# Tuning an antibody Fv against U1-hexatoxin-Iw1e

The target is U1-hexatoxin-Iw1e from Illawarra wisharti: EQCGDKVCGEGTCCSEFPVVHCRELGIVDDLCMSPGETTDSGRYLFFCPCETGLRCDKNDWTCKQDSS

The starting Fv, numbered sequentially along each chain: VH: QVQLVQSGAEVKKPGASVKVSCKASGYTFDETFINWVRQAPGQGLEWMGWILIEDGSTNYAQKVQGRVTMTADTSTSTAYMDLRSLRSDDTAVYYCARRPDNNRGIGLDVWGQGTTVTVSS VL: DIVMTQTPLSLSVTPGQPASISCKSSQSLLGSVGPKLLYWYLQKPGQPPQLLIYKVSNRYSGVPDRFSGSGSGTDFTLKISRVEAEDVGIYYCMQLGLGQNTFGQGTKVEIK

Co-folded model of the target and the binder:
Amino acid sequence: EQCGDKVCGEGTCCSEFPVVHCRELGIVDDLCMSPGETTDSGRYLFFCPCETGLRCDKNDWTCKQDSS
Amino acid sequence: QVQLVQSGAEVKKPGASVKVSCKASGYTFDETFINWVRQAPGQGLEWMGWILIEDGSTNYAQKVQGRVTMTADTSTSTAYMDLRSLRSDDTAVYYCARRPDNNRGIGLDVWGQGTTVTVSS
Amino acid sequence: DIVMTQTPLSLSVTPGQPASISCKSSQSLLGSVGPKLLYWYLQKPGQPPQLLIYKVSNRYSGVPDRFSGSGSGTDFTLKISRVEAEDVGIYYCMQLGLGQNTFGQGTKVEIK
């Protein structure tokens, strides 16, 4: 994924916060955004989605494991 | 122990410059922002800007844009705030405060003790 | 810039009674679908500010549970359930944004 003058690799996303850069996907308890909630250019305004297998809890916007 | 220790008080005349230092210890300096916040006598807190230590990028409050430079020396773990063309309304206590560069959203968690800068003729 | 407006600017409280401080932003923080980077600080007399609440409602390490934060959209509140003598000082809200970070004007809390 193009992100400024870099290409973001697997396990990262393009974030605008605090500057445009490749940011790692969220692990447990990291702040997150919902997948696909990007600008038209595909950048996340703040934080990345969670890693595969985790969910972004919309009550507190942190990555959680399923309780089951 | 994580701490920020600032340089001592300064007395300046209008038109001069001041450079305040902020020495970090007890943590990895390169993985943080240093924010500068000032407080005029009897007034509230005013954010002045931040520097991202890792790459030296800065963002300054609009009110001081053009008069301030924030720098860091990673070899001494010290951040600096240089304010130029001083006027009497720059009289304030100047604080540095760190913000961890992580995904936890903590904010400005460790503050320096403050540096009093007095600008008088 | 986002303007953070606190009310009241001054508050006198009988020890043991609750206190409530409002902080309103001039525009929505971080949009409608993400975390709100809204913080509360206490500056005790003669001291630098100290962090109380991060991300609207999370107490920082060592902060007593009589402090709580809440809010959404543009309206945020800090509550002290039972004010103690050590709680006197000036309380500031603060937002972290994409460009500019701003503090509210402060709310002075005194014991009467």

Nothing here has been assayed; all structures and effects on binding are a model's predictions.

## 1. CDR-H3, CDR-L1 and CDR-L3

The starting design has no reliable placement on the target. Can VH N103P and G105A in CDR-H3, VL V33P in CDR-L1 and VL L98E in CDR-L3 supply one?

The variant ranks just as poorly and is dropped. Its placement remains too uncertain to interpret.

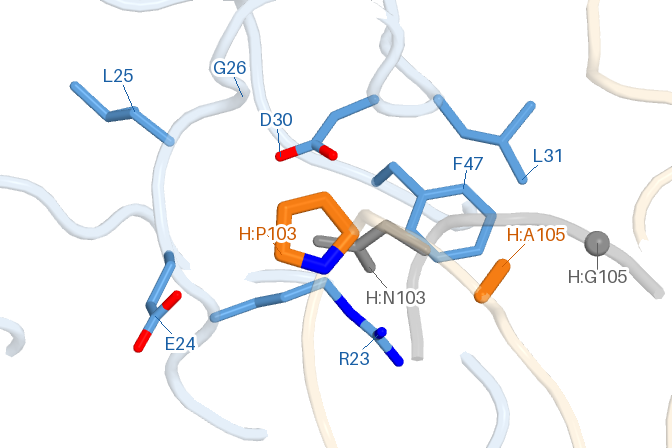
VH N103P and G105A near target Asp30 and Leu31, with old side chains gray, new ones orange and target residues blue. Only one of the repeated predictions is pictured each time, with dashes for its possible hydrogen bonds; the text goes by what most predictions agree on, which may be fewer bonds.

## 2. CDR-H1 and CDR-H3

What if VH N103P is paired instead with VH D30T in CDR-H1?

The ranking stays equally poor, again without dependable contacts, so the starting design stands.

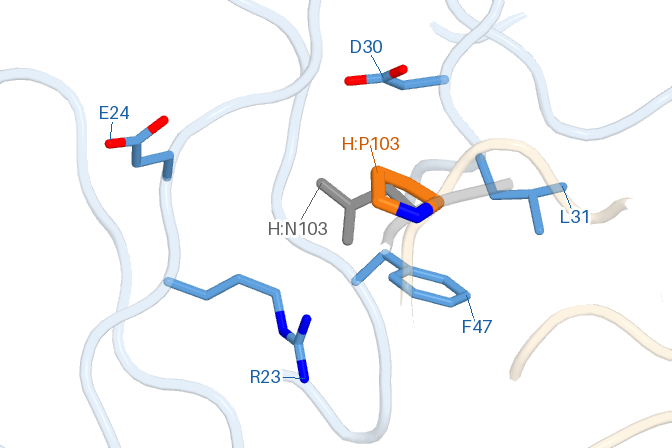
VH N103P near target Arg23, Asp30 and Leu31.

## 3. Loops of both chains

How do VH N103P and VL V33P fare alongside VH L52F in CDR-H2 and VL L96E in CDR-L3?

Predicted affinity increases, and all four mutations are kept. VH Phe52 rests against target Val19, while VH Pro103 meets target Asp30 and forms a backbone-to-backbone hydrogen bond with Leu31. VL Pro33 grazes target Met33 and Phe46, and VL Glu96 finds no lasting partner. The prolines were not enough in variant 1, so Phe52 or Glu96 probably contributes, though neither is tested alone.

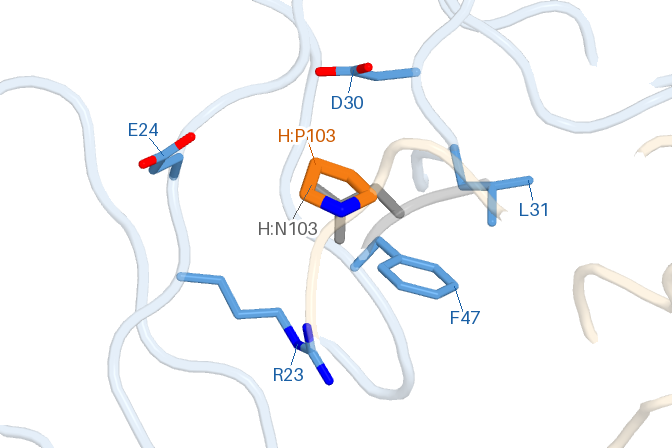
VH N103P beside target Glu24, Asp30 and Leu31.

## 4. A proline in CDR-L1

VL Pro35 lies against target Phe46, Phe47 and Trp61. What does VL P35S do?

This variant ranks far better and is carried forward. Ser35 only brushes target Trp61, and VL Leu37 leaves target Leu31. However, VL Ser32 now meets target Phe46 and makes a backbone hydrogen bond to Trp61, while VH Phe33 reaches target Val19. Removing the rigid proline may let the loop settle more favorably on the aromatic patch.

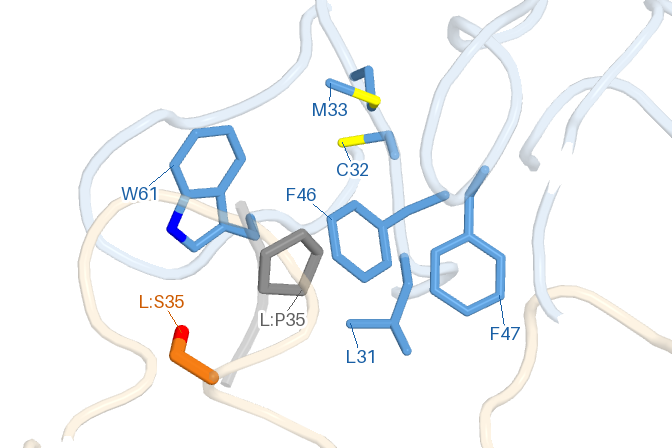
VL P35S with target Phe46, Phe47 and Trp61.

## 5. A glycine in CDR-L1

VL Gly31 only skims target Trp61. What happens when VL G31Y puts a ring there?

Predicted affinity decreases, so glycine stays. Tyrosine engages Trp61 no more closely. Despite new VH contacts, VL Ser32 loses its hydrogen bond to target Trp61, and VL Lys36 leaves target Asp60. The loop may need glycine's small size or flexibility.

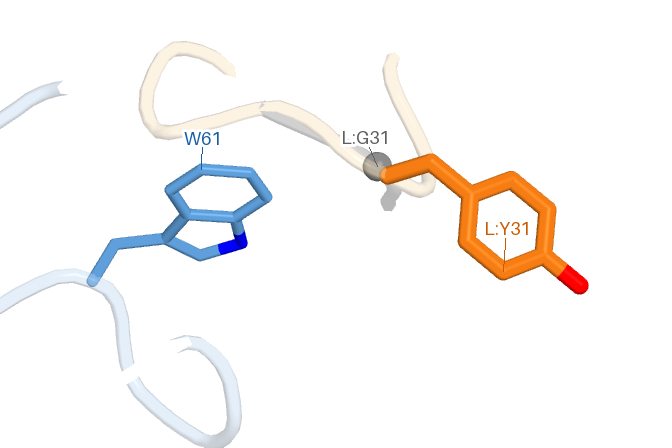
VL G31Y next to target Trp61.

## 6. CDR-H2 and CDR-L1

VH Phe52 contacts target Val19 and His21, and VH Asp55 grazes Val19. VL Gly31 and Ser32 border target Trp61, with Ser32 also against Phe46. How does the interface respond to VH F52Y and D55M plus VL G31V and S32Y?

The variant ranks far worse and is discarded. No reliable placement survives. Crowding in CDR-L1 is plausible, but no single mutation can be blamed.

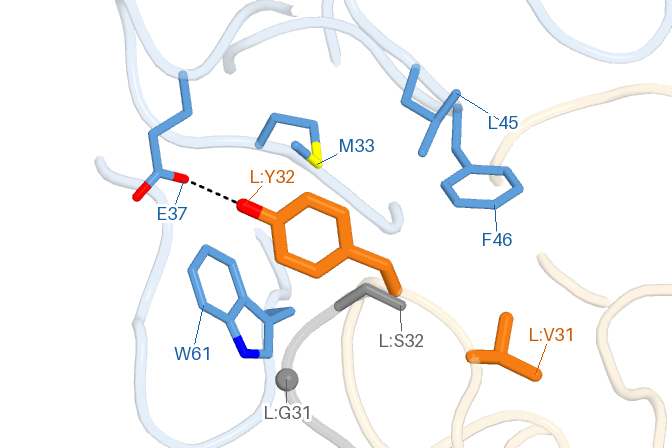
VL S32Y and G31V near target Met33, Phe46 and Trp61.

## 7. CDR-H1 and CDR-L1

VH Phe33 sits on target Pro18 and Val19, and VL Lys36 on target Leu31, Asp60 and Trp61. Do VH F33Y and VL K36R matter?

Predicted affinity hardly moves, and neither is adopted here. Both retain their contacts and add hydrogen bonds to the target backbone, Tyr33 at Phe17 and Val19, and Arg36 at Asp60. Such bonds may only repay the cost of taking polar groups out of water.

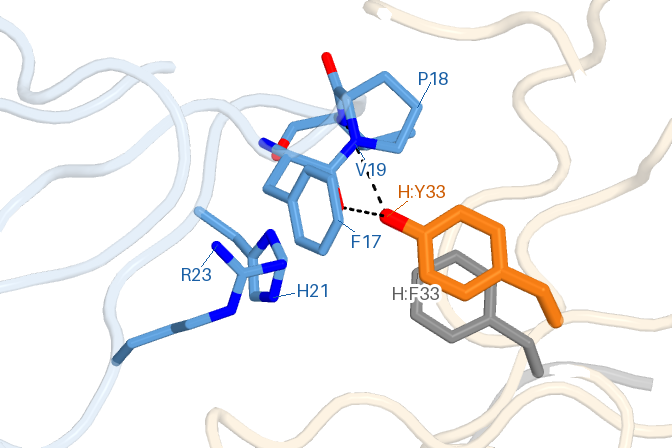
VH F33Y with target Phe17, Pro18 and Val19.

## 8. A pair in CDR-L1

VL Gly34 scarcely reaches target Phe46. What follows when VL G34L accompanies VL K36R, at the lysine beside target Asp60?

The pair ranks better and joins the best design so far. Leu34 nestles against target Phe17 and Phe46, and Arg36 again bonds to the Asp60 backbone. Since K36R brought no net gain in variant 7, leucine covering those hydrophobic rings is the likelier cause, although it is not isolated.

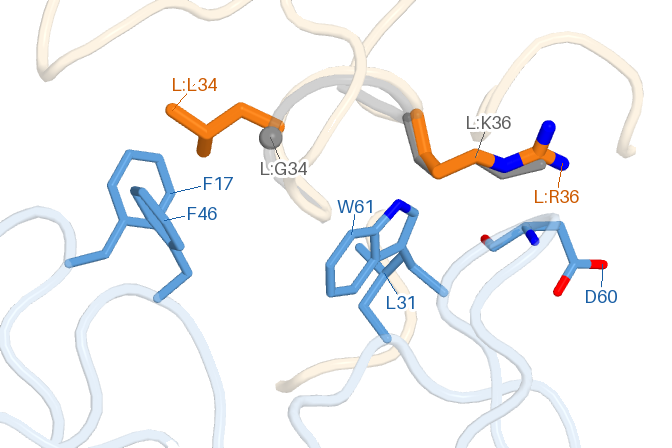
VL K36R and G34L with target Phe17, Phe46 and Asp60.

## 9. CDR-H1, CDR-H3 and CDR-L1

VH Phe33 touches target Pro18, and VH Arg99 lies near the like-charged target Arg23. VH Asp101 bonds with target His21 and Arg23, while VL Pro33 fits against target Met33, Phe46, Phe47 and Trp61. What comes of VH F33V, R99V and D101E with VL P33W?

Predicted affinity decreases sharply, and the set is rejected. The Fv can no longer be placed with confidence. Tryptophan may overfill the proline's site, or the longer glutamate may misalign a salt bridge, but these effects cannot be separated.

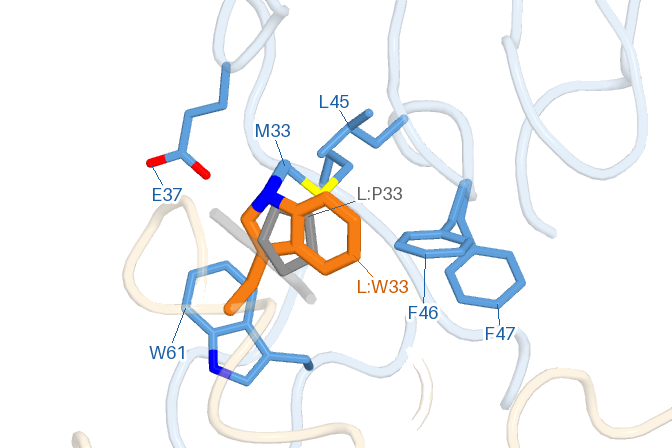
VL P33W near target Met33, Phe46, Phe47 and Trp61, with the old binder laid onto the new pose.

## 10. A serine in CDR-L1

VL Ser32 touches target Phe46 and hydrogen-bonds to Trp61. Does the added methyl of VL S32T make a difference?

The ranking is about level, so serine remains. Threonine makes the same contacts, as might be expected when the hydrogen bond uses the backbone.

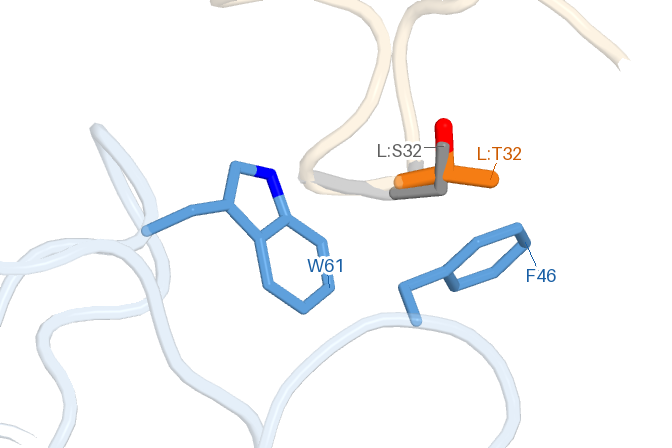
VL S32T beside target Phe46 and Trp61.

## 11. CDR-H3 and CDR-L1

VH Arg99 is close to target Arg23, VH Gly105 grazes target Leu31, and VL Arg36 contacts target Leu31 and Asp60. How do VH R99T and G105A fare with VL S32T and R36Q?

Predicted affinity is essentially unchanged, and the variant is set aside. The like-charge pairing disappears, Ala105 presses on target Leu31, and Thr32 behaves as before. Meanwhile, Gln36 lacks the bond to target Asp60, and VL Lys55 loses its salt bridge with target Asp29. Gains and losses may cancel.

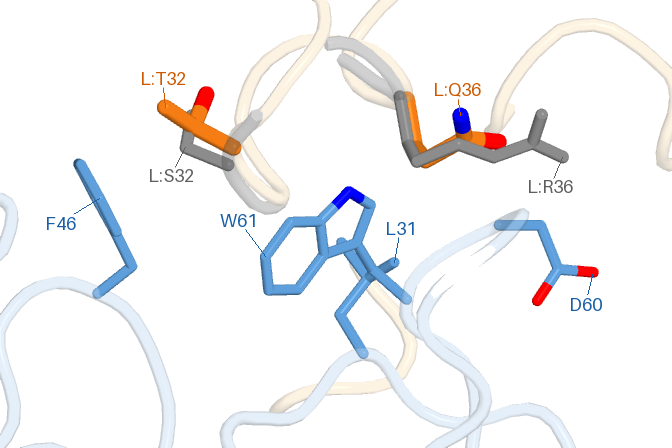
VL R36Q and S32T with target Leu31, Phe46, Asp60 and Trp61.

## 12. Threonines in CDR-H1 and CDR-L1

VH Asp30 has no consistent target partner, whereas VL Ser32 meets target Phe46 and Trp61. What about VH D30T with VL S32T?

The variant ranks about the same and is not kept. VH Thr30 also lacks a partner and VL Thr32 mimics serine, which probably explains the tie.

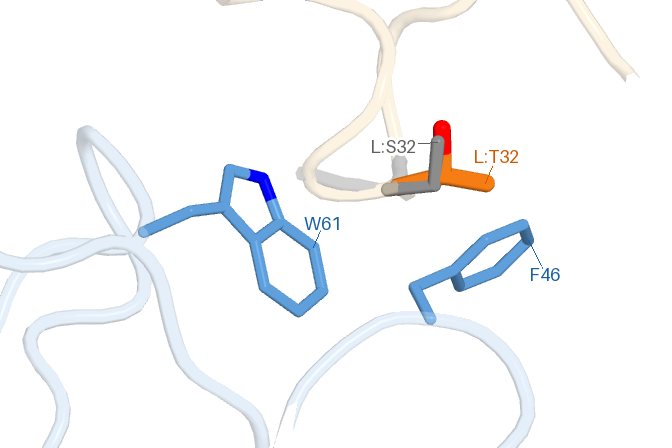
VL S32T with target Phe46 and Trp61.

## 13. A leucine in CDR-L3

VL Leu98 lightly touches target Phe17 and Phe46. What does the negative charge of VL L98E do?

Predicted affinity holds steady, leaving the best design so far in place. Glutamate brushes the same rings, suggesting an edge position where its charge can stay in water.

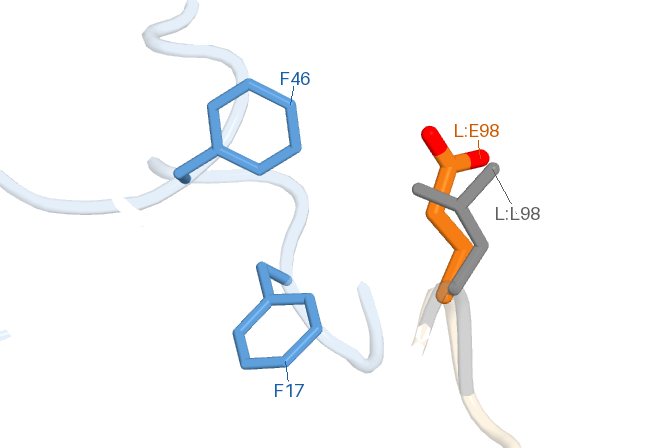
VL L98E near target Phe17 and Phe46.

## 14. CDR-H3 with two VL loops

VH Arg104 forms salt bridges with target Glu24 and Asp30, and VH Gly105 skims target Leu31. VL Ser32 and Leu98 both border target Phe46. Where do VH R104S and G105A with VL S32T and L98E lead?

The variant ranks slightly better, and all four are retained. Ser104 trades the salt bridges for a backbone hydrogen bond to target Asp30, Ala105 rests on target Leu31, and contacts at the mutated VL positions change little. VL Leu37 gains target Leu31 and Phe47, and VH Arg99 no longer crowds target Arg23. Closer packing and less repulsion may account for the small shared gain.

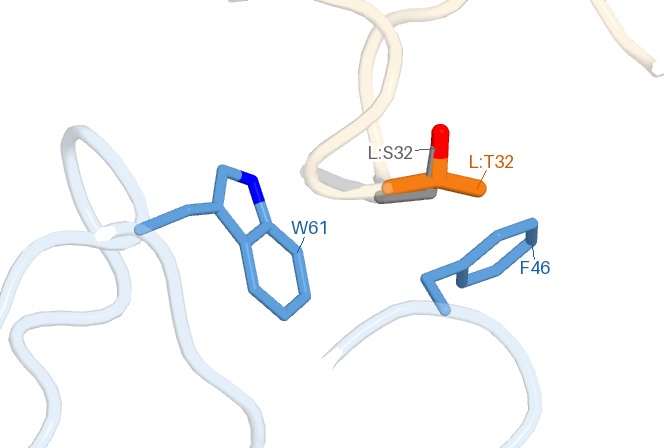
VL S32T alongside target Phe46 and Trp61.

## 15. Two VH loops with CDR-L1

VH Phe33 covers target Pro18 and Val19, and VH Ser104 bonds to target Asp30. VL Thr32 and Leu34 share target Phe46, with Leu34 also on Phe17. What results from VH F33Y and S104R with VL T32S and L34A?

Predicted affinity is about the same, and none is adopted. Tyr33 adds hydrogen bonds, Arg104 restores its salt bridges, and Ser32 matches threonine. However, Ala34 misses target Phe17, and VL Leu37 leaves target Leu31 and Phe47. Polar gains may offset lost hydrophobic contact.

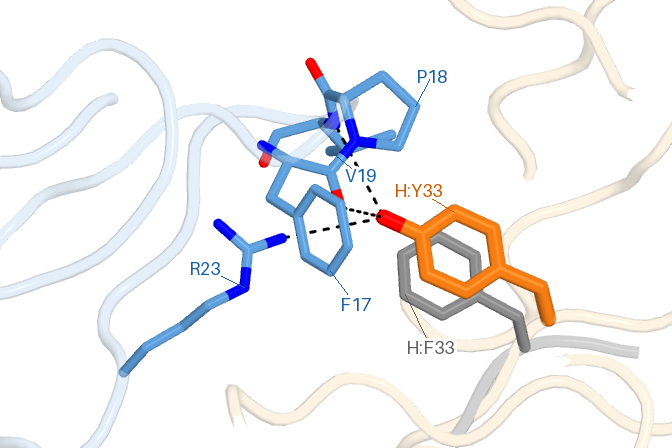
VH F33Y with target Phe17, Pro18, Val19 and Arg23.

## What the predictions favor

Variant 14 is the best overall: VH: QVQLVQSGAEVKKPGASVKVSCKASGYTFDETFINWVRQAPGQGLEWMGWIFIEDGSTNYAQKVQGRVTMTADTSTSTAYMDLRSLRSDDTAVYYCARRPDNPSAIGLDVWGQGTTVTVSS VL: DIVMTQTPLSLSVTPGQPASISCKSSQSLLGTPLSRLLYWYLQKPGQPPQLLIYKVSNRYSGVPDRFSGSGSGTDFTLKISRVEAEDVGIYYCMQEGEGQNTFGQGTKVEIK

It ranks far better than the start, with a moderately confident predicted interface. It carries VH L52F, N103P, R104S and G105A, and VL S32T, V33P, G34L, P35S, K36R, L96E and L98E.

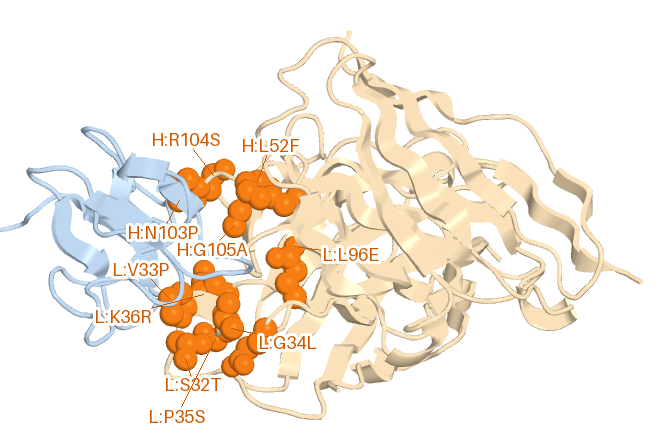
The final complex, with the target pale blue, the binder pale orange and side chains that differ from the start as orange spheres.

The predictions favor compact hydrophobic side chains on the target's Phe17, Phe46, Phe47 and Trp61, supplied by VL Pro33, Leu34 and Leu37. Serine in place of proline at VL 35 is the clearest single gain, and either serine or threonine suits VL 32. Aromatic VH Phe33, Trp50 and Phe52 cover target Pro18 and Val19, while small VH residues at 103 and 105 fit along target Asp30 and Leu31.

Complementary charges complete the modelled interface: VH Asp101 with target Arg23, VH Glu54 with target Lys6, and VL Lys55 with target Asp29. VL Arg36 bonds to the backbone of target Asp60, though extra polar bonds do not reliably raise predicted affinity. Avoid tyrosine at VL 31, and be wary of large aromatics at VL 32 and 33, which appear only in combinations that rank far worse.